# Editing a minibinder against an Algoriphagus thioredoxin

The target is a thiol-disulfide isomerase, or thioredoxin, from Algoriphagus.

Target sequence: MIKTIFSVGSFLLISLSSPGQNFGFESQGPPDNSSFPQFDYATIDGDSVSSKDLADKIVIVNIWFVGCSGCKQEEPYLRKVTELYQNDEDIVFLGFCMTKPERIKRYLKKNGEIGYKNISLGREEVKEKFGVVLSPTHFLIKNGVLMGKLTAPIIPELKTLDWFEDEIRKLKN

Starting binder sequence: MKELVRKSIKILEDNPEIPTETLIDIILDEINKELQQMEDNGLEETPDYADLVHFKLAMEYAKEKGKTNDDIVLALKLAAGV

Predicted starting complex, target first:
């Protein structure tokens, strides 16, 4: 193992790149390791969800809309992950969905629940508050701090499912 | 969306040195034609319309950020499920 000395620089460059840029697009959202924007919303089912109540939690956000091709592609894999954590009180899965509440409910009734608690938001608010125009966009938040972000479908073909699972495990530990 | 993707890939195959901004402008023109056709048929509230609007936003972003033809081809293939 005599040649390991020259790989240190390559490792540092790799650690700076976003792993989910399979569209050639950089991930959208607030800067990494910044305080995530404060929110106080009601879910489509009428439950309150707020940054204050989630301050000690891991929060996984999915910014999506009904009809989004990439969002539809990832649904089975998101469901796999939410099922894995369904009994974990320390992690919350939130959908910020740019679709009217009744259309979200109709979609999920027809196509099955994904395991995210959905909030209906306007596209302009999502753009202005979170800096997102492309879907799906995923945020991994711990104790109110943005720990990771990805603008791409979570699917095996892009290796984004591996990233998603690994990053959640890191946050749990 | 499948016809748009097929046409776009063929343009690149026939013109492999096409400037990326020119390719994107051609794609955007086809998107706008399809959006207008859907609007003329009262389809603005459909999931397919929302997806095409989103793809328009993706192409506009790609143009702004100076993405390459390879990036566009990848995006087109993912949109078509290929």
């Amino acid at each position: 193992m005599i040649k390991t000395i020259f790989s240190v620089g390559s490792f540092l460059l790799i650690s700076l790149s976003s792993p989910g840029q399979n569209f050639g697009f950089e991930s959208q959202g607030p800067p990494d390791n910044s305080s995530f924007p404060q929110f106080d919303y009601a879910t489509i089912d009428g439950d309150s969800v707020s940054s204050k109540d989630l301050a000690d939690k891991i929060v996984i956000v999915n910014i999506w809309f009904v009809g989004c091709s990439g969002c539809k592609q990832e649904e089975p894999y998101l469901r796999k992950v939410t099922e894995l954590y369904q009994n974990d009180e320390d992690i919350v899965f939130l959908g910020f969905c740019m679709t009217k509440p009744e259309r979200i409910k109709r979609y999920l009734k027809k196509n099955g629940e994904i395991g995210y608690k959905n909030i209906s938001l306007g596209r302009e608010e999502v753009k202005e508050k979170f800096g997102v125009v492309l879907s799906p966009t995923h945020f991994l938040i711990k104790n109110g701090v943005l720990m990771g972000k990805l603008t791409a479908p979570i699917i095996p073909e892009l290796k984004t499912l591996d990233w998603f699972e690994d990053e959640i495990r890191k946050l749990k530990n | 969306m499948k016809e748009l993707v097929r046409k776009s890939i063929k343009i690149l195959e026939d013109n492999p040195e096409i400037p990326t901004e020119t390719l994107i402008d051609i794609i955007l023109d086809e998107i706008n034609k399809e959006l207008q056709q859907m609007e003329d048929n009262g389809l603005e509230e459909t999931p397919d319309y929302a997806d095409l609007v989103h793809f328009k936003l993706a192409m506009e972003y790609a143009k702004e950020k100076g993405k390459t033809n390879d990036d566009i081809v990848l995006a087109l293939k993912l949109a078509a499920g290929v």

All structures and outcomes here are computed rather than measured, with each edit's effect inferred from the predicted interface.

## 1. K67L

Q: What happens when leucine replaces Lys67 in a loop of the starting binder, our first template?

A: The mutant is a far poorer predicted binder. Lys67 rests against target Gly24 and hydrogen-bonds to its backbone, which a leucine side chain cannot do. That loss may be the cause, but the mutant cannot be placed reliably on the target.

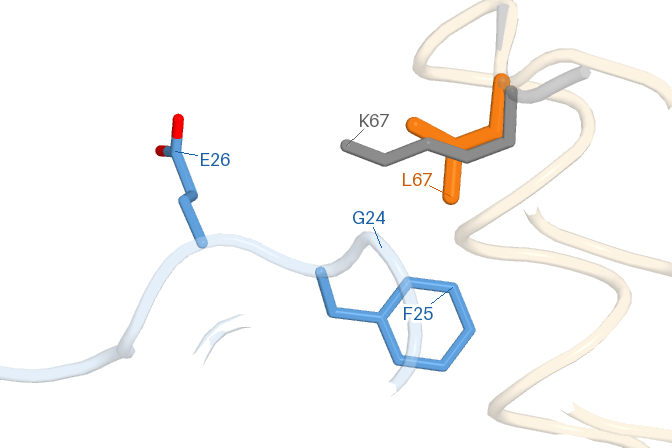
K67L laid onto the template's pose near target Gly24, Phe25 and Glu26, with the old side chain gray, the new one orange and target residues blue. In every panel, a dashed line is a polar contact in that particular model; the text goes by what most predictions agree on, which may be fewer bonds.

## 2. P47D

Q: How does aspartate compare with Pro47 in the binder's helix 3?

A: It makes a better predicted binder, which becomes the template. Proline only grazes target Val66, Gly67 and Arg103, whereas aspartate sits against Gly67 and forms a salt bridge with Arg103, the likely source of the gain. The pose also shifts: binder Leu57 meets target Arg123, while binder Asp51 eases off target Gly67 and Cys68, and binder Ala58 off target Phe25.

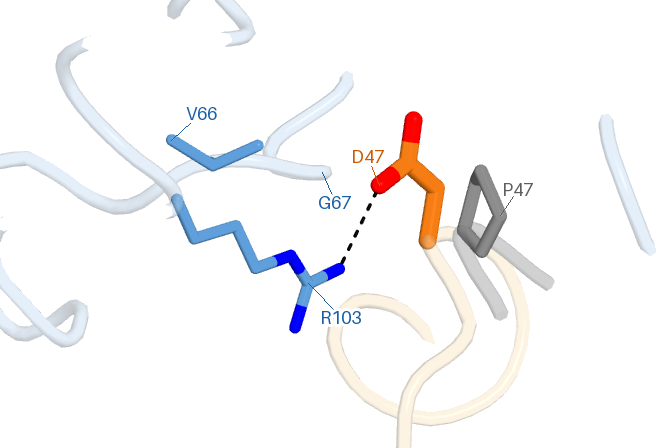
P47D near target Val66, Gly67 and Arg103, with the old binder laid onto the new pose.

## 3. F55W

Q: What if binder Phe55, in helix 3, grows to tryptophan?

A: Predicted binding is about the same, so the template stays. Phenylalanine brushes target Gly9, and tryptophan, in a shifted pose, brushes target Phe25 and Ser69. Neither ring engages much, and new polar contacts elsewhere bring no clear benefit.

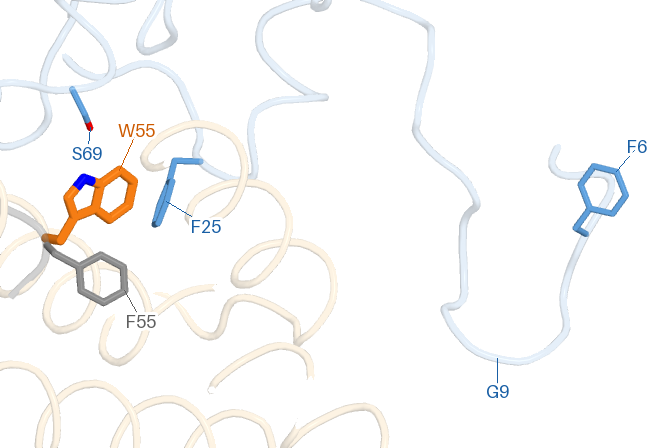
F55W with target Phe6, Gly9, Phe25 and Ser69.

## 4. D47H

Q: How does histidine fare in place of binder Asp47?

A: A far poorer predicted binder results, with no dependable placement. Histidine is bulkier and mostly neutral, so it probably cannot replace aspartate's charge pairing with target Arg103. Asp47 stays.

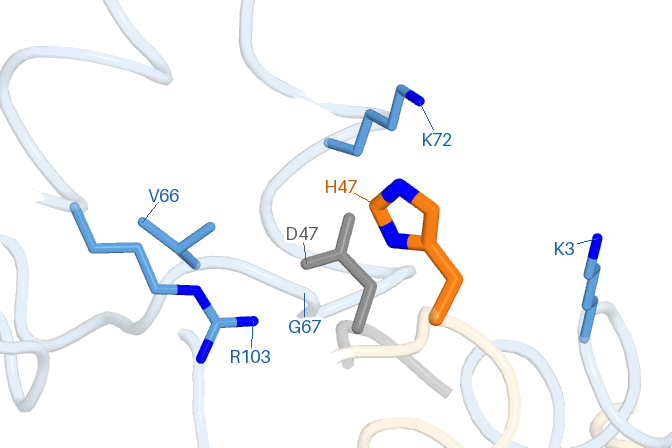
D47H laid onto the template's pose near target Gly67, Lys72 and Arg103.

## 5. A58E

Q: What follows when binder Ala58, in helix 3, becomes glutamate?

A: This is a far poorer predicted binder and is dropped. Alanine lightly touches target Leu134. A long, charged side chain may suit that hydrophobic neighbourhood badly, though the mutant's pose is too uncertain to confirm this.

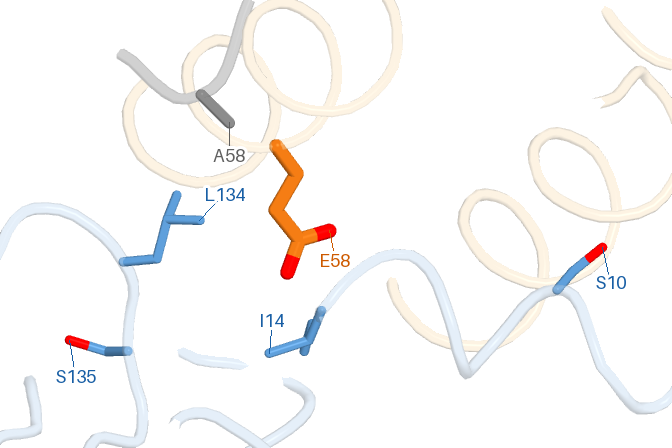
A58E with target Ser10, Ile14, Leu134 and Ser135.

## 6. M1R

Q: What does arginine do in place of Met1, at the binder's N-terminus?

A: The mutant is a comparable predicted binder and is not kept. The pose shifts, but neither residue makes a lasting contact with the target.

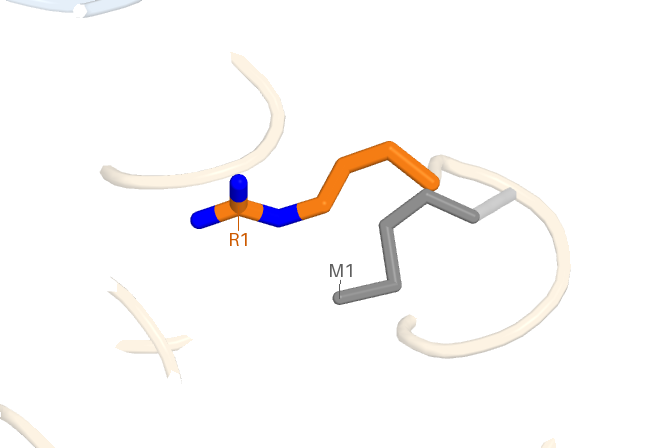
M1R with the old binder laid onto the new pose and no target residue close enough to draw.

## 7. A79L

Q: What if binder Ala79, in helix 4, becomes leucine?

A: The edit gives a better predicted binder and is carried forward. Alanine skims target Thr4 and Val8, while leucine skims target Phe23 and Ser69. The benefit may be indirect: as the pose shifts, binder Asp47 adds a salt bridge to target Lys72, and binder Asp51 returns to target Gly67.

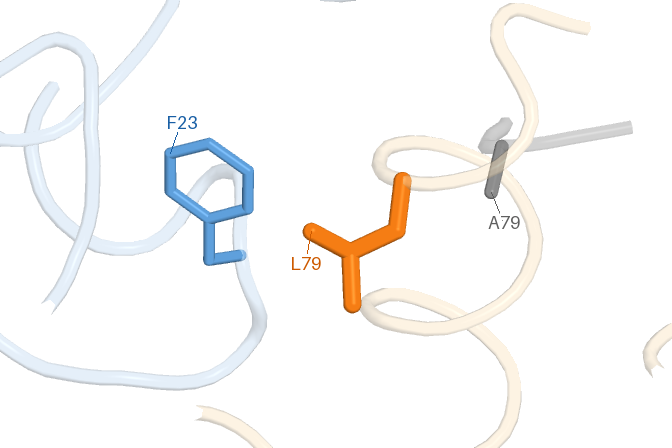
A79L near target Phe23, with the old binder laid onto the new pose.

## 8. H54V

Q: How does valine compare with binder His54 in helix 3?

A: Valine makes a far poorer predicted binder, so His54 stays. Histidine nestles against target Phe65, Leu134 and Ser135 and hydrogen-bonds to the Ser135 backbone. Valine has neither that reach nor a polar side chain, which may explain why no reliable pose emerges.

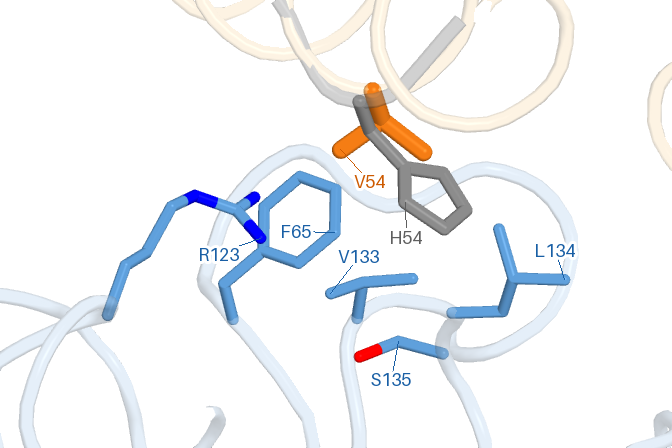
H54V laid onto the template's pose near target Phe65, Leu134 and Ser135.

## 9. D71N

Q: What happens when binder Asp71, in helix 4, becomes asparagine?

A: Predicted binding hardly changes, and the template stands. Contact with target Gly24 loosens, while the backbone of binder Leu78 gains a hydrogen bond to target Gln73. The negative charge here appears dispensable.

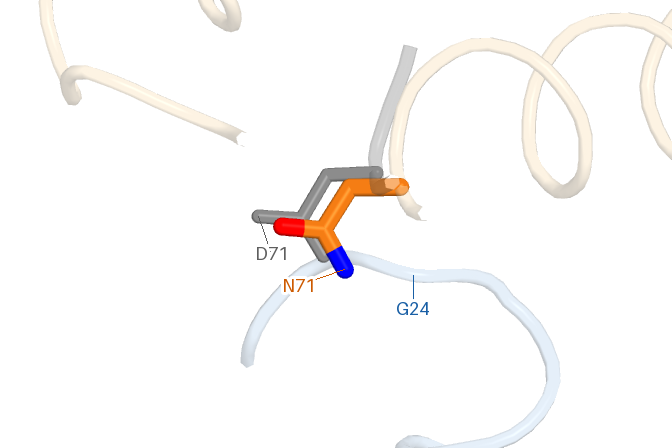
D71N beside target Gly24.

## 10. L79M

Q: How does methionine fare in place of binder Leu79?

A: The two are similar predicted binders, so leucine remains. Methionine lies more fully against target Phe23, and binder Tyr61 reaches target Gln28, but the extra contact brings no evident advantage.

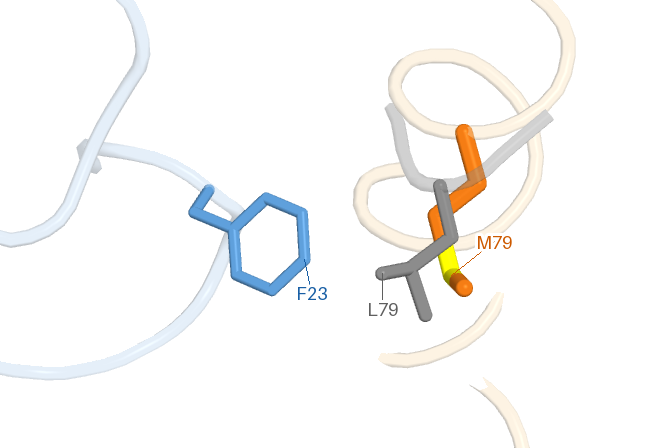
L79M beside target Phe23.

## 11. E45D

Q: What if Glu45, in a binder loop, is shortened to aspartate?

A: The mutant is about level as a predicted binder, and Glu45 stays. Glutamate forms a salt bridge with target Lys100 and a backbone hydrogen bond to target Arg103, while aspartate merely grazes Arg103. Binder Asp47 also loses its bridge to target Lys72, suggesting that neither lysine pairing is essential.

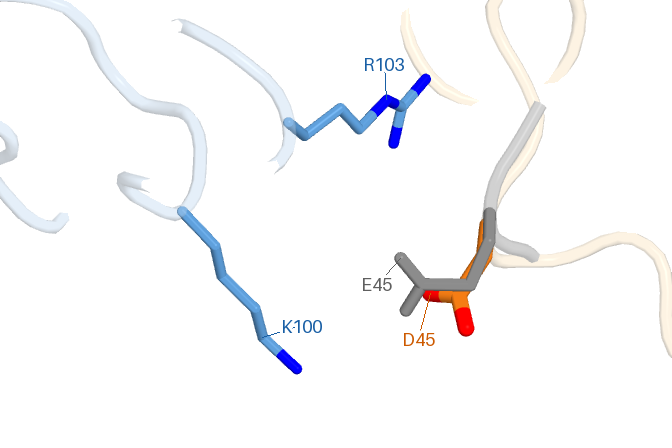
E45D with target Lys100 and Arg103.

## 12. D47V

Q: What does valine do in place of binder Asp47?

A: It yields a far poorer predicted binder and is discarded. Valine rests against target Val66 and Gly67, but the salt bridges to target Lys72 and Arg103 vanish, as does the hydrogen bond between binder Thr46's backbone and Arg103. Together with proline and histidine, this points to a need for negative charge here.

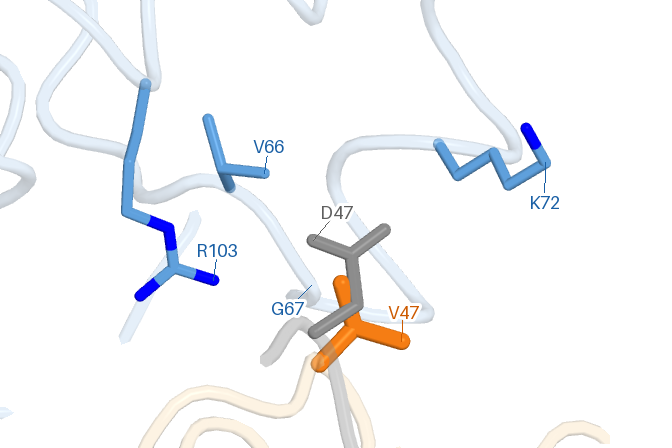
D47V with target Val66, Gly67, Lys72 and Arg103.

## 13. A50D

Q: What follows when binder Ala50, in helix 3, becomes aspartate?

A: There is little change in predicted binding, so alanine stays. Aspartate keeps the contact with target Phe65 and adds a salt bridge to target Arg103. Binder Asp47 already pairs with that arginine, so another acid may have little to add.

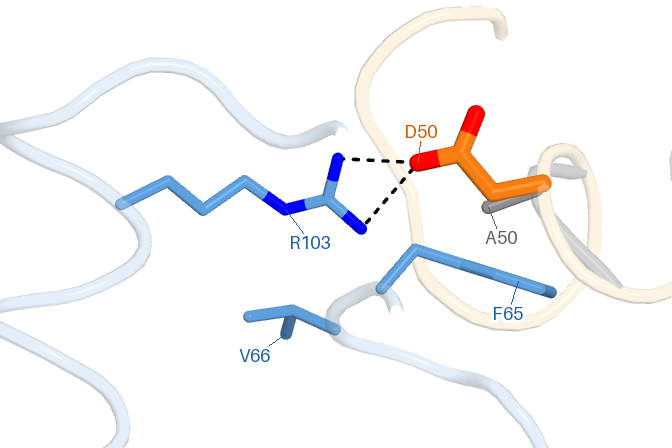
A50D with target Phe65, Val66 and Arg103.

## 14. A50I

Q: How does isoleucine fare in place of binder Ala50?

A: The mutant is a far poorer predicted binder and is set aside. Alanine fits against target Phe65, but with isoleucine the pose becomes uncertain. Since aspartate is tolerated, the trouble may be isoleucine's greater bulk and its branching close to the backbone.

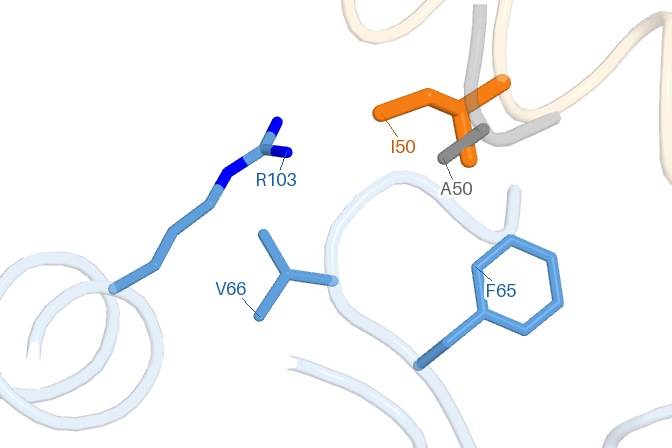
A50I laid onto the template's pose near target Phe65, Val66 and Arg103.

## 15. L57Q

Q: What if binder Leu57, in helix 3, becomes glutamine?

A: Glutamine gives a poorer predicted binder, so leucine remains. Packing against target Arg123 gives way to a hydrogen bond with it, and nonpolar contact may suit this spot better. The cause is not certain, because binder Asp47 also loses its bridge to target Lys72, while binder Tyr61 gains contact with target Gln28.

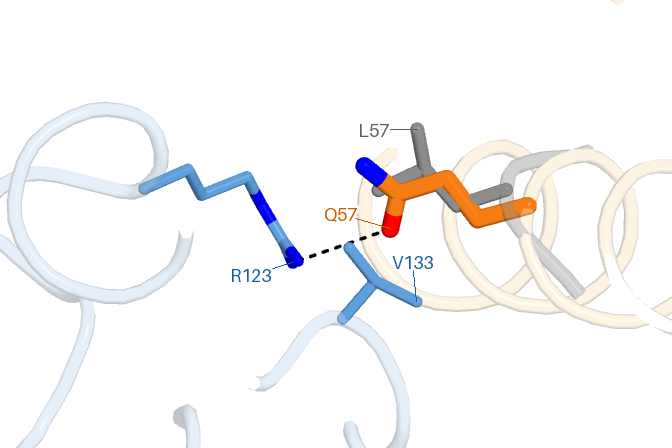
L57Q with target Arg123 and Val133.

## 16. A80F

Q: What happens when binder Ala80, in helix 4, becomes phenylalanine?

A: The mutant is a far better predicted binder and becomes the template. Alanine has no consistent target contact, and the ring only brushes target Ser69 and Gln73. Binder Ala75 now meets target Gly24, and binder Leu78's backbone hydrogen-bonds to Gln73. Helix 4 may be seated better, but these contacts do not fully explain so large a gain.

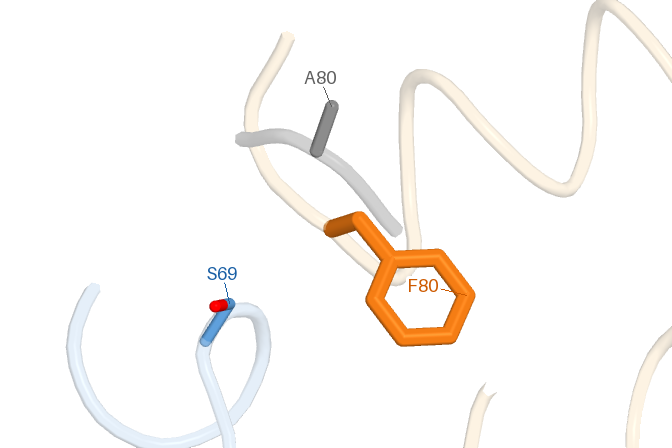
A80F beside target Ser69.

## 17. A58K

Q: How does lysine compare with binder Ala58?

A: A poorer predicted binder results, and alanine stays. Lysine presses against target Phe25 and Leu134, which alanine only skims. In binder helix 4, Leu79 and Phe80 gain contacts with target Gln73 and Ser69 respectively, but Ala75 leaves target Gly24. As with glutamate, a long, charged side chain seems ill suited to these hydrophobic neighbours.

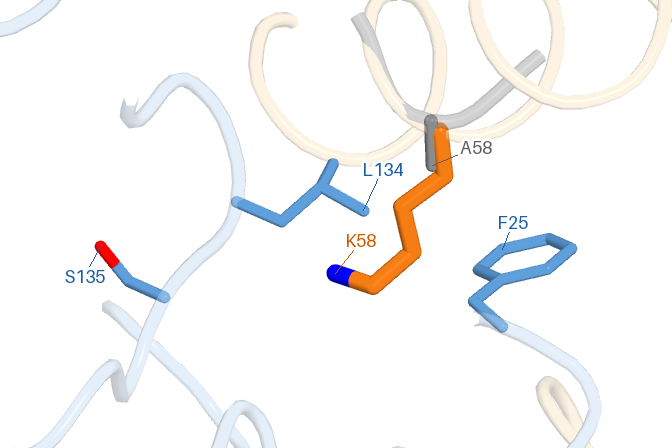
A58K with target Phe25, Leu134 and Ser135.

## 18. L78R

Q: What if binder Leu78, in helix 4, becomes arginine?

A: It is much the same as a predicted binder, so the template is unchanged. Leucine contacts target Phe23, Leu158 and Gln73. Arginine instead hydrogen-bonds to the backbones of target Phe23, Phe25 and Thr151 and lies along Phe23, Ala152 and Pro153. Losses may offset this: binder Lys67 gives up its hydrogen bond to target Gly24, and binder Leu74 leaves target Asn22 and Phe23.

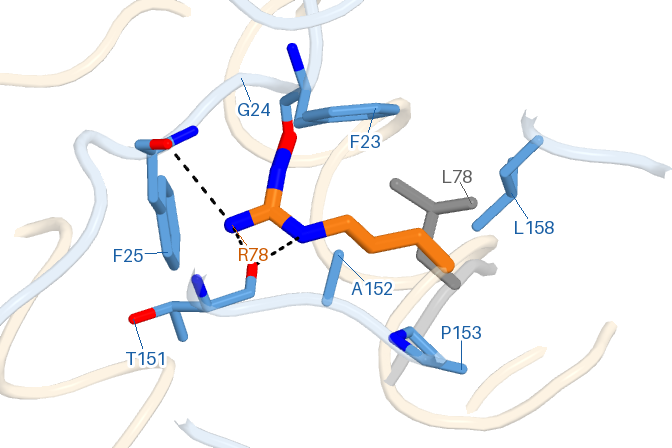
L78R with target Phe23, Phe25, Thr151, Ala152, Pro153 and Leu158.

## The resulting design

The best design carries P47D/A79L/A80F and is a far better predicted binder than the start, with a confidently modelled interface.

Final sequence: MKELVRKSIKILEDNPEIPTETLIDIILDEINKELQQMEDNGLEETDDYADLVHFKLAMEYAKEKGKTNDDIVLALKLLFGV

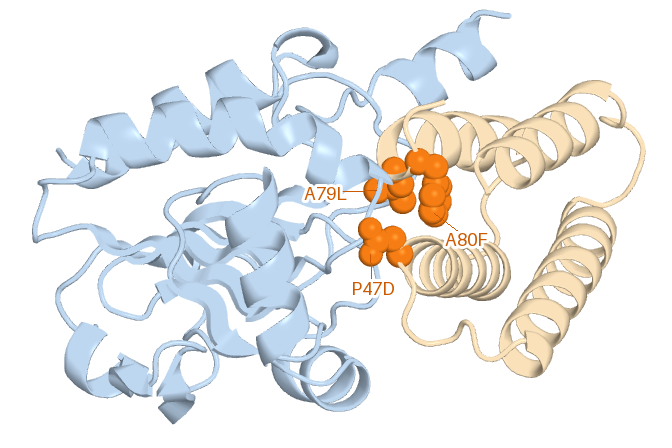
The whole final complex, with the target pale blue, the binder pale orange and the P47D/A79L/A80F side chains as orange spheres.

## What this target wants from a binder

On binder helix 3, the predictions favor aspartate at 47 facing target Arg103, histidine at 54 against target Phe65, Leu134 and Ser135, and leucine at 57 beside target Arg123. In the following loop, they favor lysine at 67, which in the final design bonds to target Gly24 and Glu26. Binder Asp51 and Tyr61 also contact the target, though neither is varied here.

On binder helix 4, Leu74, Ala75 and Leu78 cover the target loop from Asn22 to Phe25, and arginine is tolerated at 78. The predictions prefer larger hydrophobic residues to alanine just beyond them: leucine or methionine at 79 and, especially, phenylalanine at 80.

They disfavor removing the binder's acid at 47, putting isoleucine at 50 or glutamine at 57, replacing His54 or Lys67 with aliphatic residues, and placing long, charged side chains at 58, where alanine fares best.